Side-chain substitutions in a nanobody designed against nitrogen regulatory protein P-II

The target is nitrogen regulatory protein P-II from Fusobacteriaceae: MEEYKLLRIICDSSLEDELVGILAGEGIEEYTIFPSLKGSWEKTKKHLDNHVWPGTDSIIFTVLEKNRCEKIIEKFKMKKESMDYYITFKILVTSVDLYLK

The starting nanobody, numbered sequentially along its chain, is: QVQLVESGGGLVQAGGSLRLSCAVSGRTSGILRIGWFRQAPGKEREFVAGIIAGNGNTYVADSAKGRFTISRDNAKNSVYLQMDSLKPEDTALYYCAAPVLVRRPGTPRYVPENYWGQGTQVTVSS

Structure prediction before any mutation:
Amino acid sequence: MEEYKLLRIICDSSLEDELVGILAGEGIEEYTIFPSLKGSWEKTKKHLDNHVWPGTDSIIFTVLEKNRCEKIIEKFKMKKESMDYYITFKILVTSVDLYLK
Amino acid sequence: QVQLVESGGGLVQAGGSLRLSCAVSGRTSGILRIGWFRQAPGKEREFVAGIIAGNGNTYVADSAKGRFTISRDNAKNSVYLQMDSLKPEDTALYYCAAPVLVRRPGTPRYVPENYWGQGTQVTVSS
Repeated sequence: MEEYKLLRIICDSSLEDELVGILAGEGIEEYTIFPSLKGSWEKTKKHLDNHVWPGTDSIIFTVLEKNRCEKIIEKFKMKKESMDYYITFKILVTSVDLYLK
Repeated sequence: QVQLVESGGGLVQAGGSLRLSCAVSGRTSGILRIGWFRQAPGKEREFVAGIIAGNGNTYVADSAKGRFTISRDNAKNSVYLQMDSLKPEDTALYYCAAPVLVRRPGTPRYVPENYWGQGTQVTVSS
């Protein structure tokens, strides 16, 4: 029985293409991007006027088999750890009770 | 470090067009996006249009949709705002702006900091 996970990546829009590239590198070609969203996820000093720039967040949204999700999470952890700069990049995973494909 | 210089403002009749330019110089590698804001007398500064540095995707405020277009020329390190069908309500001081990744003393990582140009005046007469 397949166990599915819902993966949500909340990121600064400047990261969108690179994170999609990581998905593609793992053969993940089915996802939805919610671009140009308002968001408030960073506790950095007001880098400032974040409320001035509208729509700077993106959400990359997909549903993955559990083992694929675990593998892609490790890739995203590696990306996050390699960054020497602090912008929005959050990874959320939830279980999927029912997936009617 | 990053310098943003606007040009192309002026006086124009309602229904007319103007093209603003933002010349970008200095350290550009940490620019996350470049965009245009405007401020009319007695009003708050408001976003007009932006372009994402990495992928070139653009986004435009509702008040400017269908009338304003933002574009970029990487060879000239310039960002443009094409303003068509101008209205008296578009009269404002227009600013080029960019959040740039910087590392301040005492911080462990780079963070975005907004840089602003000095502005170029657009006046639309009825």

All structures and binding effects described here are predicted by computation, and none has been measured experimentally.

The first mutant carries Leu32Thr in CDR1 and Asn114Trp in CDR3. In the starting binder, Leu32 rests against target Ser14, while Asn114 hydrogen-bonds to the target's Trp53 and Leu48 backbone. The mutant is expected to be a weaker binder, so the starting design remains the current lead. No reliable binding pose emerges. A bulky indole may fit poorly where a small amide made hydrogen bonds, although either substitution could be responsible.

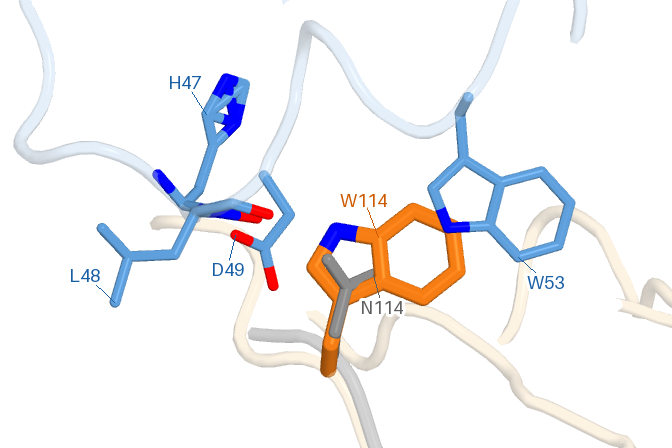
Asn114Trp overlaid on the earlier pose near target His47, Leu48, Asp49 and Trp53, with the old side chain gray, the new one orange and target residues blue. Here and below, any dashes link polar atoms that lie close in one sampled model; a bond that most other predictions lack is treated as absent in the text.

Tyr110Phe and Asn114Ser both alter CDR3. Binder Tyr110 lies against target Asp84 and Tyr85 and pairs its backbone with those of Asp84 and Tyr86; binder Asn114 makes the bonds just described. Predicted binding is about the same, and the lead is kept. Phe110 retains the contact with target Tyr85 and the bond to Tyr86, whereas Ser114 has no lasting partner. Neither the tyrosine hydroxyl nor the asparagine amide appears essential.

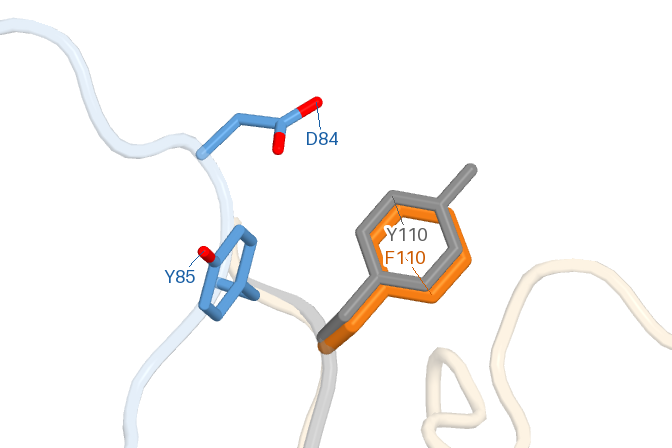
Tyr110Phe beside target Asp84 and Tyr85.

The next mutant combines Tyr59Ile in CDR2 with Ala98Arg in CDR3. Both original residues graze target Trp53, and the tyrosine also brushes target Pro54. Weaker binding is expected, and the pair is dropped. The mutant cannot be placed on the target with confidence. One possibility is that a long, charged arginine finds no room in the space an alanine occupied.

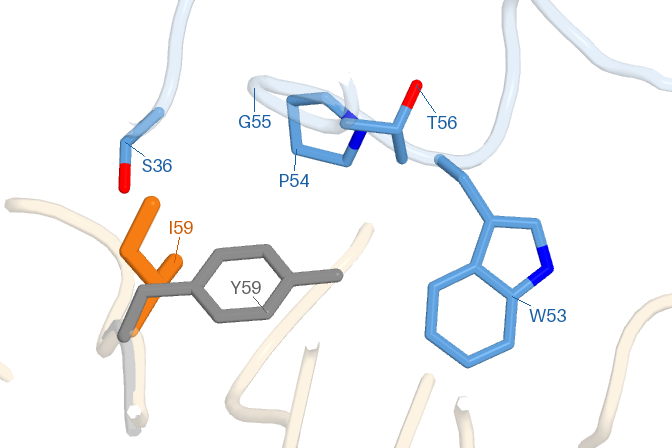
Tyr59Ile overlaid on the earlier pose, near target Ser36, Trp53 and Pro54.

Within CDR1, Leu32Gln replaces the residue lying on target Ser14, and Ile34Met one that only skims target Trp53. This mutant is expected to bind much like the current lead, which stays in place. Gln32 meets target Ser14 and Ile87, Met34 remains marginal, and binder Asn55 loses its packing against target Asp17. These small gains and losses may offset each other.

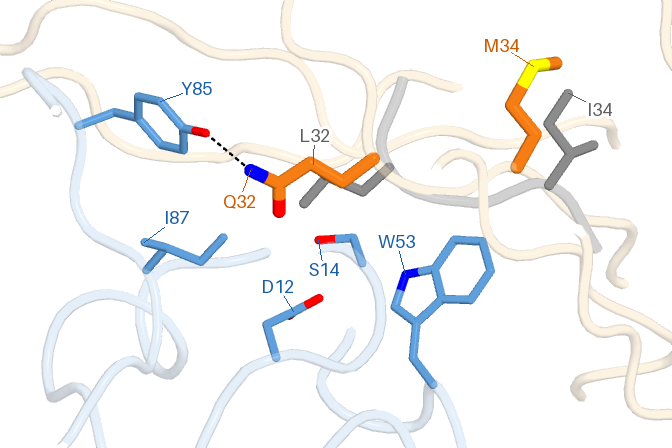
Leu32Gln and Ile34Met with target Ser14, Trp53 and Ile87.

Asn57Asp in CDR2 and Ala98Gly in CDR3 change residues in faint contact with target Glu16 and Trp53, respectively. The result is expected to be a weaker binder and is set aside. Its pose is uncertain, so any explanation is tentative: the new aspartate could be repelled by target Glu16, and glycine could loosen the base of CDR3.

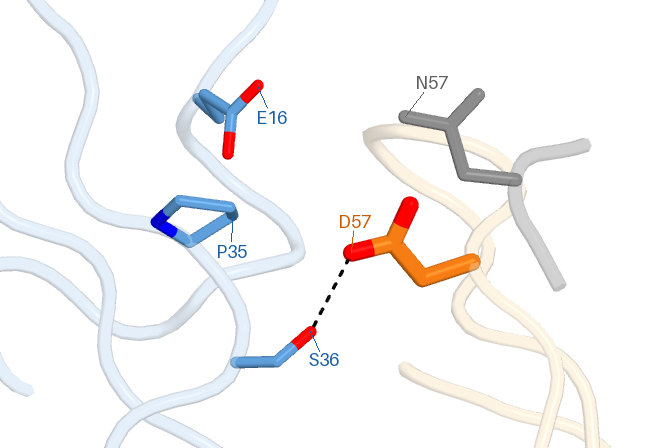
Asn57Asp near target Glu16, Pro35 and Ser36.

Gly35Arg is paired with Arg109Phe. The CDR1 glycine lies just within reach of target Trp53, while the CDR3 arginine stretches along target Asp84, Tyr85 and Tyr86. A much weaker binder is predicted, and the lead is unchanged. No dependable complex is obtained. Arginine may crowd the target tryptophan where glycine left space, and phenylalanine gives up a positive charge beside the target aspartate.

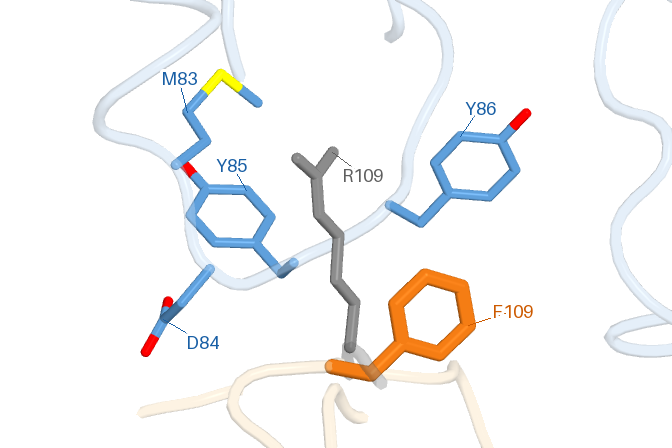
Arg109Phe overlaid on the earlier pose, beside target Met83, Asp84, Tyr85 and Tyr86.

Tyr59Phe and Ala97Val modify residues at the fringe of target Trp53, the tyrosine also bordering target Pro54. Expected binding is essentially unchanged, and neither substitution is adopted. Both new side chains settle against the tryptophan. Conservative hydrophobic changes seem to be accommodated here, but the closer contact brings no predicted advantage.

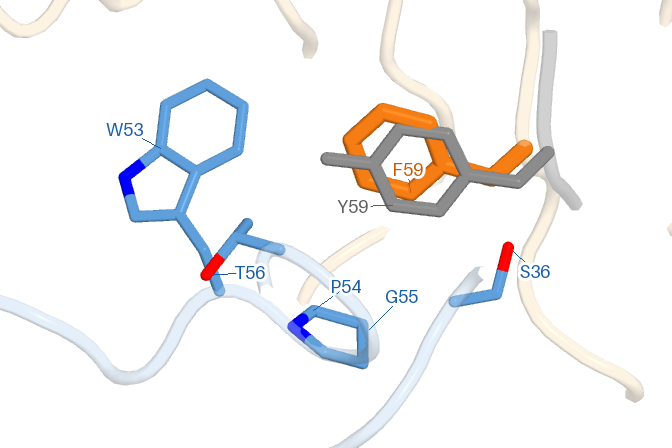
Tyr59Phe near target Trp53, Pro54 and Gly55.

Another mutant joins Ala97Trp to Tyr110Ile. The alanine lightly touches target Trp53, and the tyrosine lies along target Asp84 to Tyr86, held by backbone hydrogen bonds. This design is expected to be a weaker binder than the current lead and is discarded. It has no well-defined pose. Position 97 may accept valine yet lack room for tryptophan, or a β-branched isoleucine may disturb the backbone pairing at 110.

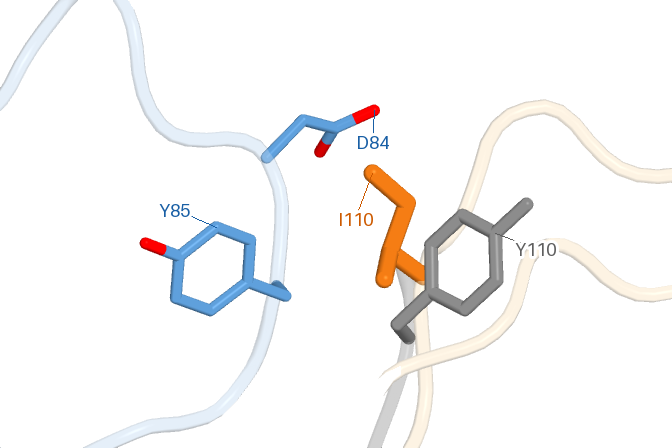
Tyr110Ile beside target Asp84 and Tyr85.

Gly54Ala alters a CDR2 residue with no regular target contact, and Pro99Glu a CDR3 residue that sits against target Trp53. The mutant is expected to be a stronger binder and becomes the current lead, carrying both substitutions forward. Glu99 keeps the tryptophan contact and adds a salt bridge to target Lys45. Binder Ala54 grazes target Ser14, and binder Ala97 now packs against target Trp53. Glutamate plausibly suits this site because its methylene groups can lie on the ring while its carboxylate reaches the lysine, though its effect is not separated from that of Ala54.

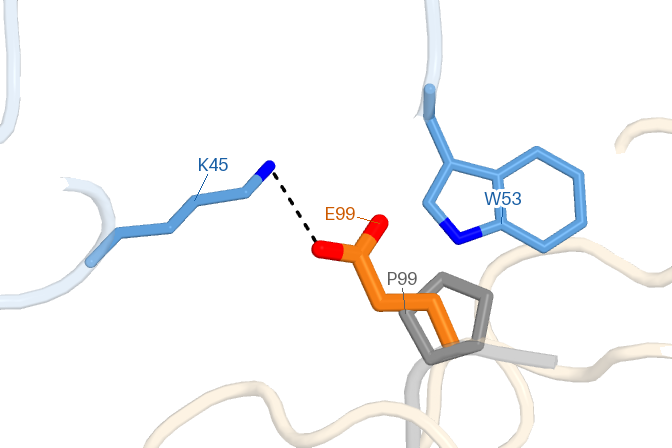
Pro99Glu with target Lys45 and Trp53.

On this background, Asn55Arg is combined with Ala97Val. The CDR2 asparagine touches and hydrogen-bonds to target Asp17, and the alanine rests on target Trp53. Binding is expected to weaken, so the lead stands. Arg55 forms a salt bridge with target Glu16 and still touches Asp17, but without the hydrogen bond; Val97 stays on the tryptophan. In the binder framework, Phe37 and Trp116 lose target Val52, while Arg45 and Trp116 pick up target His51. The new salt bridge apparently fails to make up for what is lost.

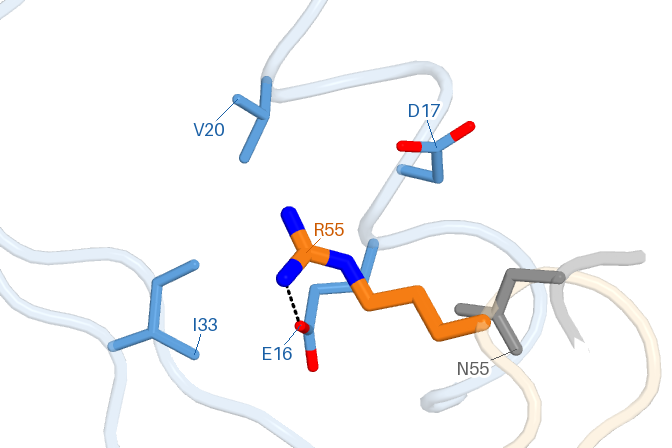
Asn55Arg near target Glu16, Asp17, Val20 and Ile33.

Arg33His and Asn114Gln come next. Binder Arg33, in CDR1, forms a salt bridge with target Asp12 and lies against Trp53 and Thr56, close to the like charge of target Lys45. In the current lead, Asn114 hydrogen-bonds to target Asp49 and Trp53. The mutant is expected to be a far weaker binder and is not retained. Its placement is unresolved. Histidine, shorter and mostly uncharged, probably cannot maintain the salt bridge, and the longer glutamine may add to the cost.

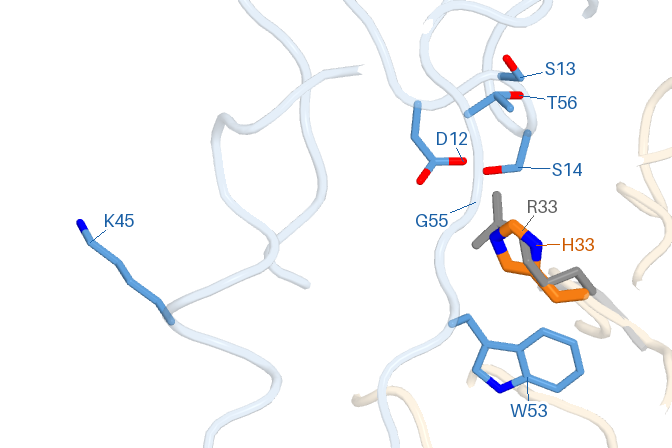
Arg33His among target Asp12, Lys45, Trp53 and Thr56.

Leu32Gln returns alongside Pro112Glu. The leucine now only brushes target Ser14 and Ile87, and the CDR3 proline skims target Lys45, Tyr86 and Ile87. Predicted binding falls sharply, leaving the lead as it is. No trustworthy pose is found. Since Gln32 was tolerated in an earlier pairing, suspicion falls on the loss of proline, whose ring may hold CDR3 in shape.

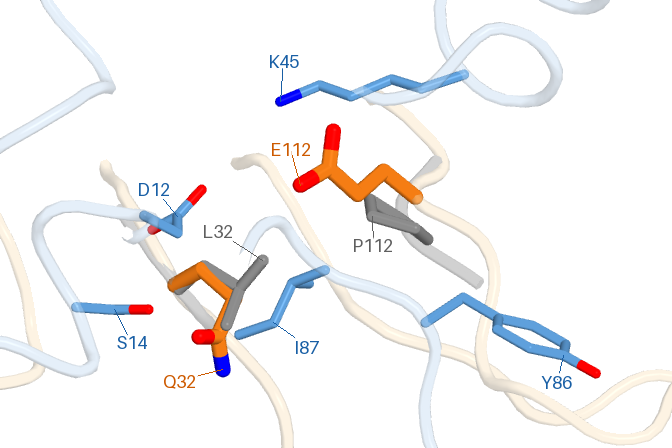
Pro112Glu and Leu32Gln overlaid on the earlier pose, near target Ser14, Lys45, Tyr86 and Ile87.

Ile34Thr and Val100Ala shrink two hydrophobic side chains, the first in slight contact with target Trp53 and the second without a consistent partner. The mutant is expected to be neither a stronger nor a weaker binder, and it is not carried forward. Thr34 still grazes the tryptophan and Ala100 remains unengaged, suggesting that these side chains contribute little to the interface.

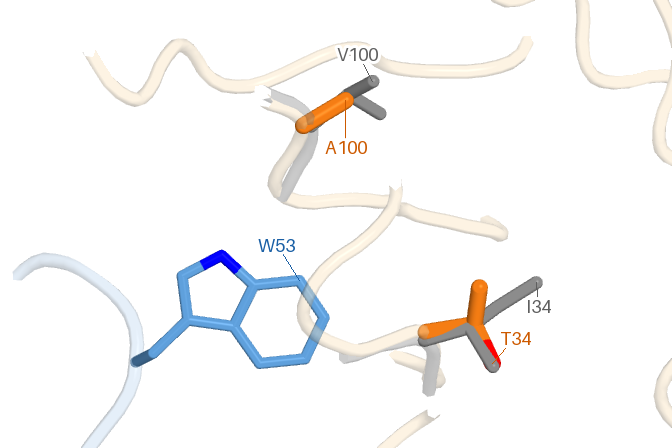
Ile34Thr and Val100Ala with target Trp53.

In CDR3, Leu101Thr replaces a residue lying on target Tyr85, and Thr107Leu one with no persistent target contact. A stronger binder is expected, and this mutant becomes the current lead with both substitutions. Thr101 preserves the contact with target Tyr85, Leu107 packs against target Tyr86, and binder Leu32 settles onto target Ile87. Covering an aromatic ring with leucine is a reasonable source of the gain, although the threonine may also contribute.

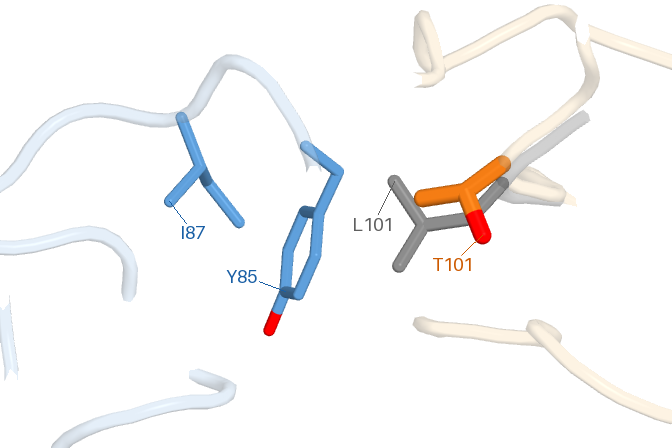
Leu101Thr beside target Tyr85 and Ile87.

The following mutant carries Arg33Ala and Val111Ile. Binder Arg33 has its earlier contacts and now also hydrogen-bonds to target Ser13, while binder Val111 nestles among target Thr44, Leu48 and Tyr86. It is expected to be a much weaker binder, and the lead is retained. The complex cannot be modelled reliably. Alanine offers neither charge nor reach toward target Asp12, which likely matters, and isoleucine may overfill the valine's site.

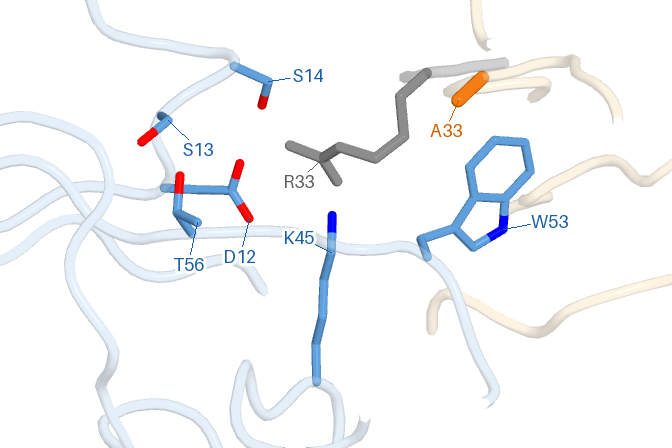
Arg33Ala among target Asp12, Ser13, Trp53 and Thr56.

Tyr110Leu is tried with Pro112Glu. The tyrosine makes its backbone bonds to target Asp84 and Tyr86, and the proline now rests against target Lys45. Far weaker binding is predicted, and both substitutions are rejected. Leu110 keeps the backbone bonds and the packing with target Asp84 and Tyr85, and Glu112 touches the lysine without forming a salt bridge. Elsewhere, binder Leu32 and Leu107 lose target Ile87 and Tyr86, respectively. The contacts at the substituted positions do not explain so large a drop, but both Glu112 mutants fare badly, consistent with a structural role for proline.

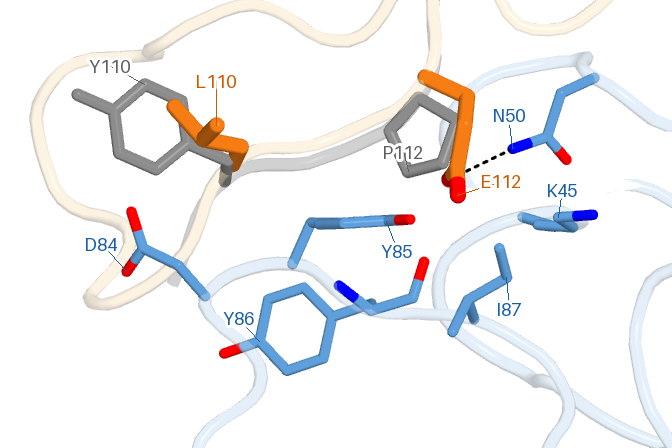
Tyr110Leu and Pro112Glu with target Lys45, Asp84, Tyr85 and Tyr86.

Gly35Asp and Arg109Lys revisit the glycine bordering target Trp53 and the arginine along target Asp84 to Tyr86. Relative to the current lead, which is kept, this is expected to be a much weaker binder. Lys109 reproduces the arginine's packing, but the pose shifts and Asp35 grazes target Pro54. Binder Arg33 loses its bonds to target Asp12 and Ser13, and binder Leu32 leaves target Ile87, although binder Asn57 gains a hydrogen bond to target Asp17. As with Gly35Arg, a likely reading is that a charged side chain at 35 displaces the binder, but both mutants also change position 109.

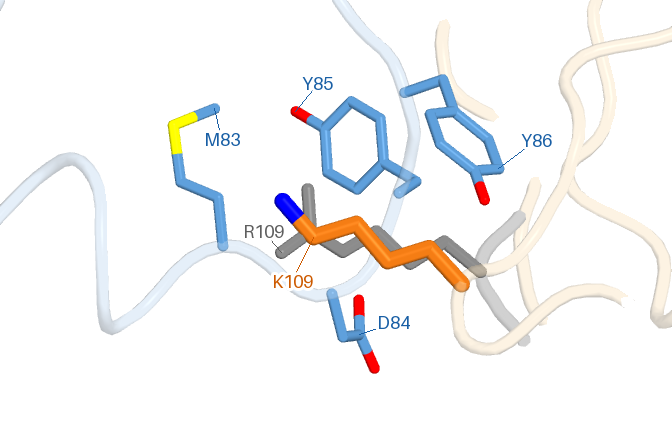
Arg109Lys beside target Met83, Asp84, Tyr85 and Tyr86.

Arg33Leu and Leu107Ile replace the arginine bonded to target Asp12 and Ser13 and the leucine on target Tyr86. The mutant is expected to be a far weaker binder and does not displace the lead. Ile107 still meets the tyrosine, whereas Leu33 keeps only target Trp53, and binder Leu32 loses target Ile87. Together with the histidine and alanine mutants, this suggests that position 33 needs arginine's charge and hydrogen bonding as well as its packing.

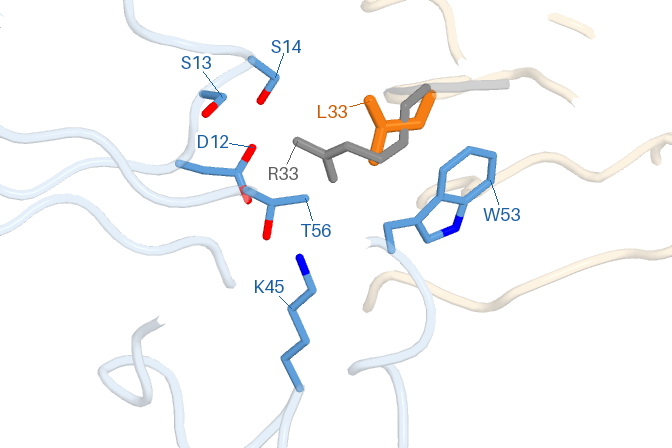
Arg33Leu among target Asp12, Ser13, Trp53 and Thr56.

The best design overall carries Gly54Ala, Pro99Glu, Leu101Thr and Thr107Leu. It is expected to be a much stronger binder than the starting nanobody, and its interface is predicted with moderate confidence.

Its sequence is: QVQLVESGGGLVQAGGSLRLSCAVSGRTSGILRIGWFRQAPGKEREFVAGIIAANGNTYVADSAKGRFTISRDNAKNSVYLQMDSLKPEDTALYYCAAEVTVRRPGLPRYVPENYWGQGTQVTVSS

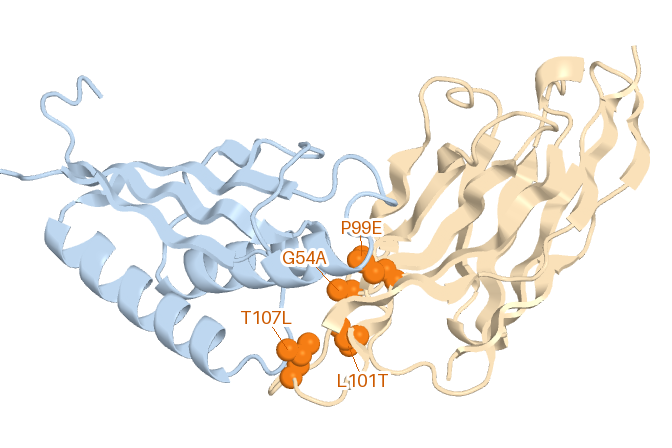
The whole final complex, with the target pale blue, the binder pale orange and the side chains that differ from the start as orange spheres.

The predictions favor a binder that surrounds target Trp53 and pairs with the charges nearby. The binder's framework aromatics Phe37, Phe47 and Trp116 cover the target loop from Val52 to Pro54. Arginine at 33 and glutamate at 99 each lie on the tryptophan while forming a salt bridge, to target Asp12 and Lys45 respectively, and asparagine at 55 hydrogen-bonds to target Asp17. Along target Asp84 to Tyr86, the favored CDR3 has threonine at 101, a hydrophobic leucine at 107, arginine at 109, an aromatic residue with a paired backbone at 110 and valine at 111, followed by proline at 112.

Because the substitutions come in pairs, preferences at single positions remain inferences. The predictions argue most strongly against replacing binder Arg33, putting a charged residue at 35 or exchanging Pro112 for glutamate, and more tentatively against very large side chains at 97, 98 and 114. They tolerate modest changes at binder positions 32, 34, 59 and 100, and they favor new contacts that leave the existing salt bridges, hydrogen bonds and packing intact.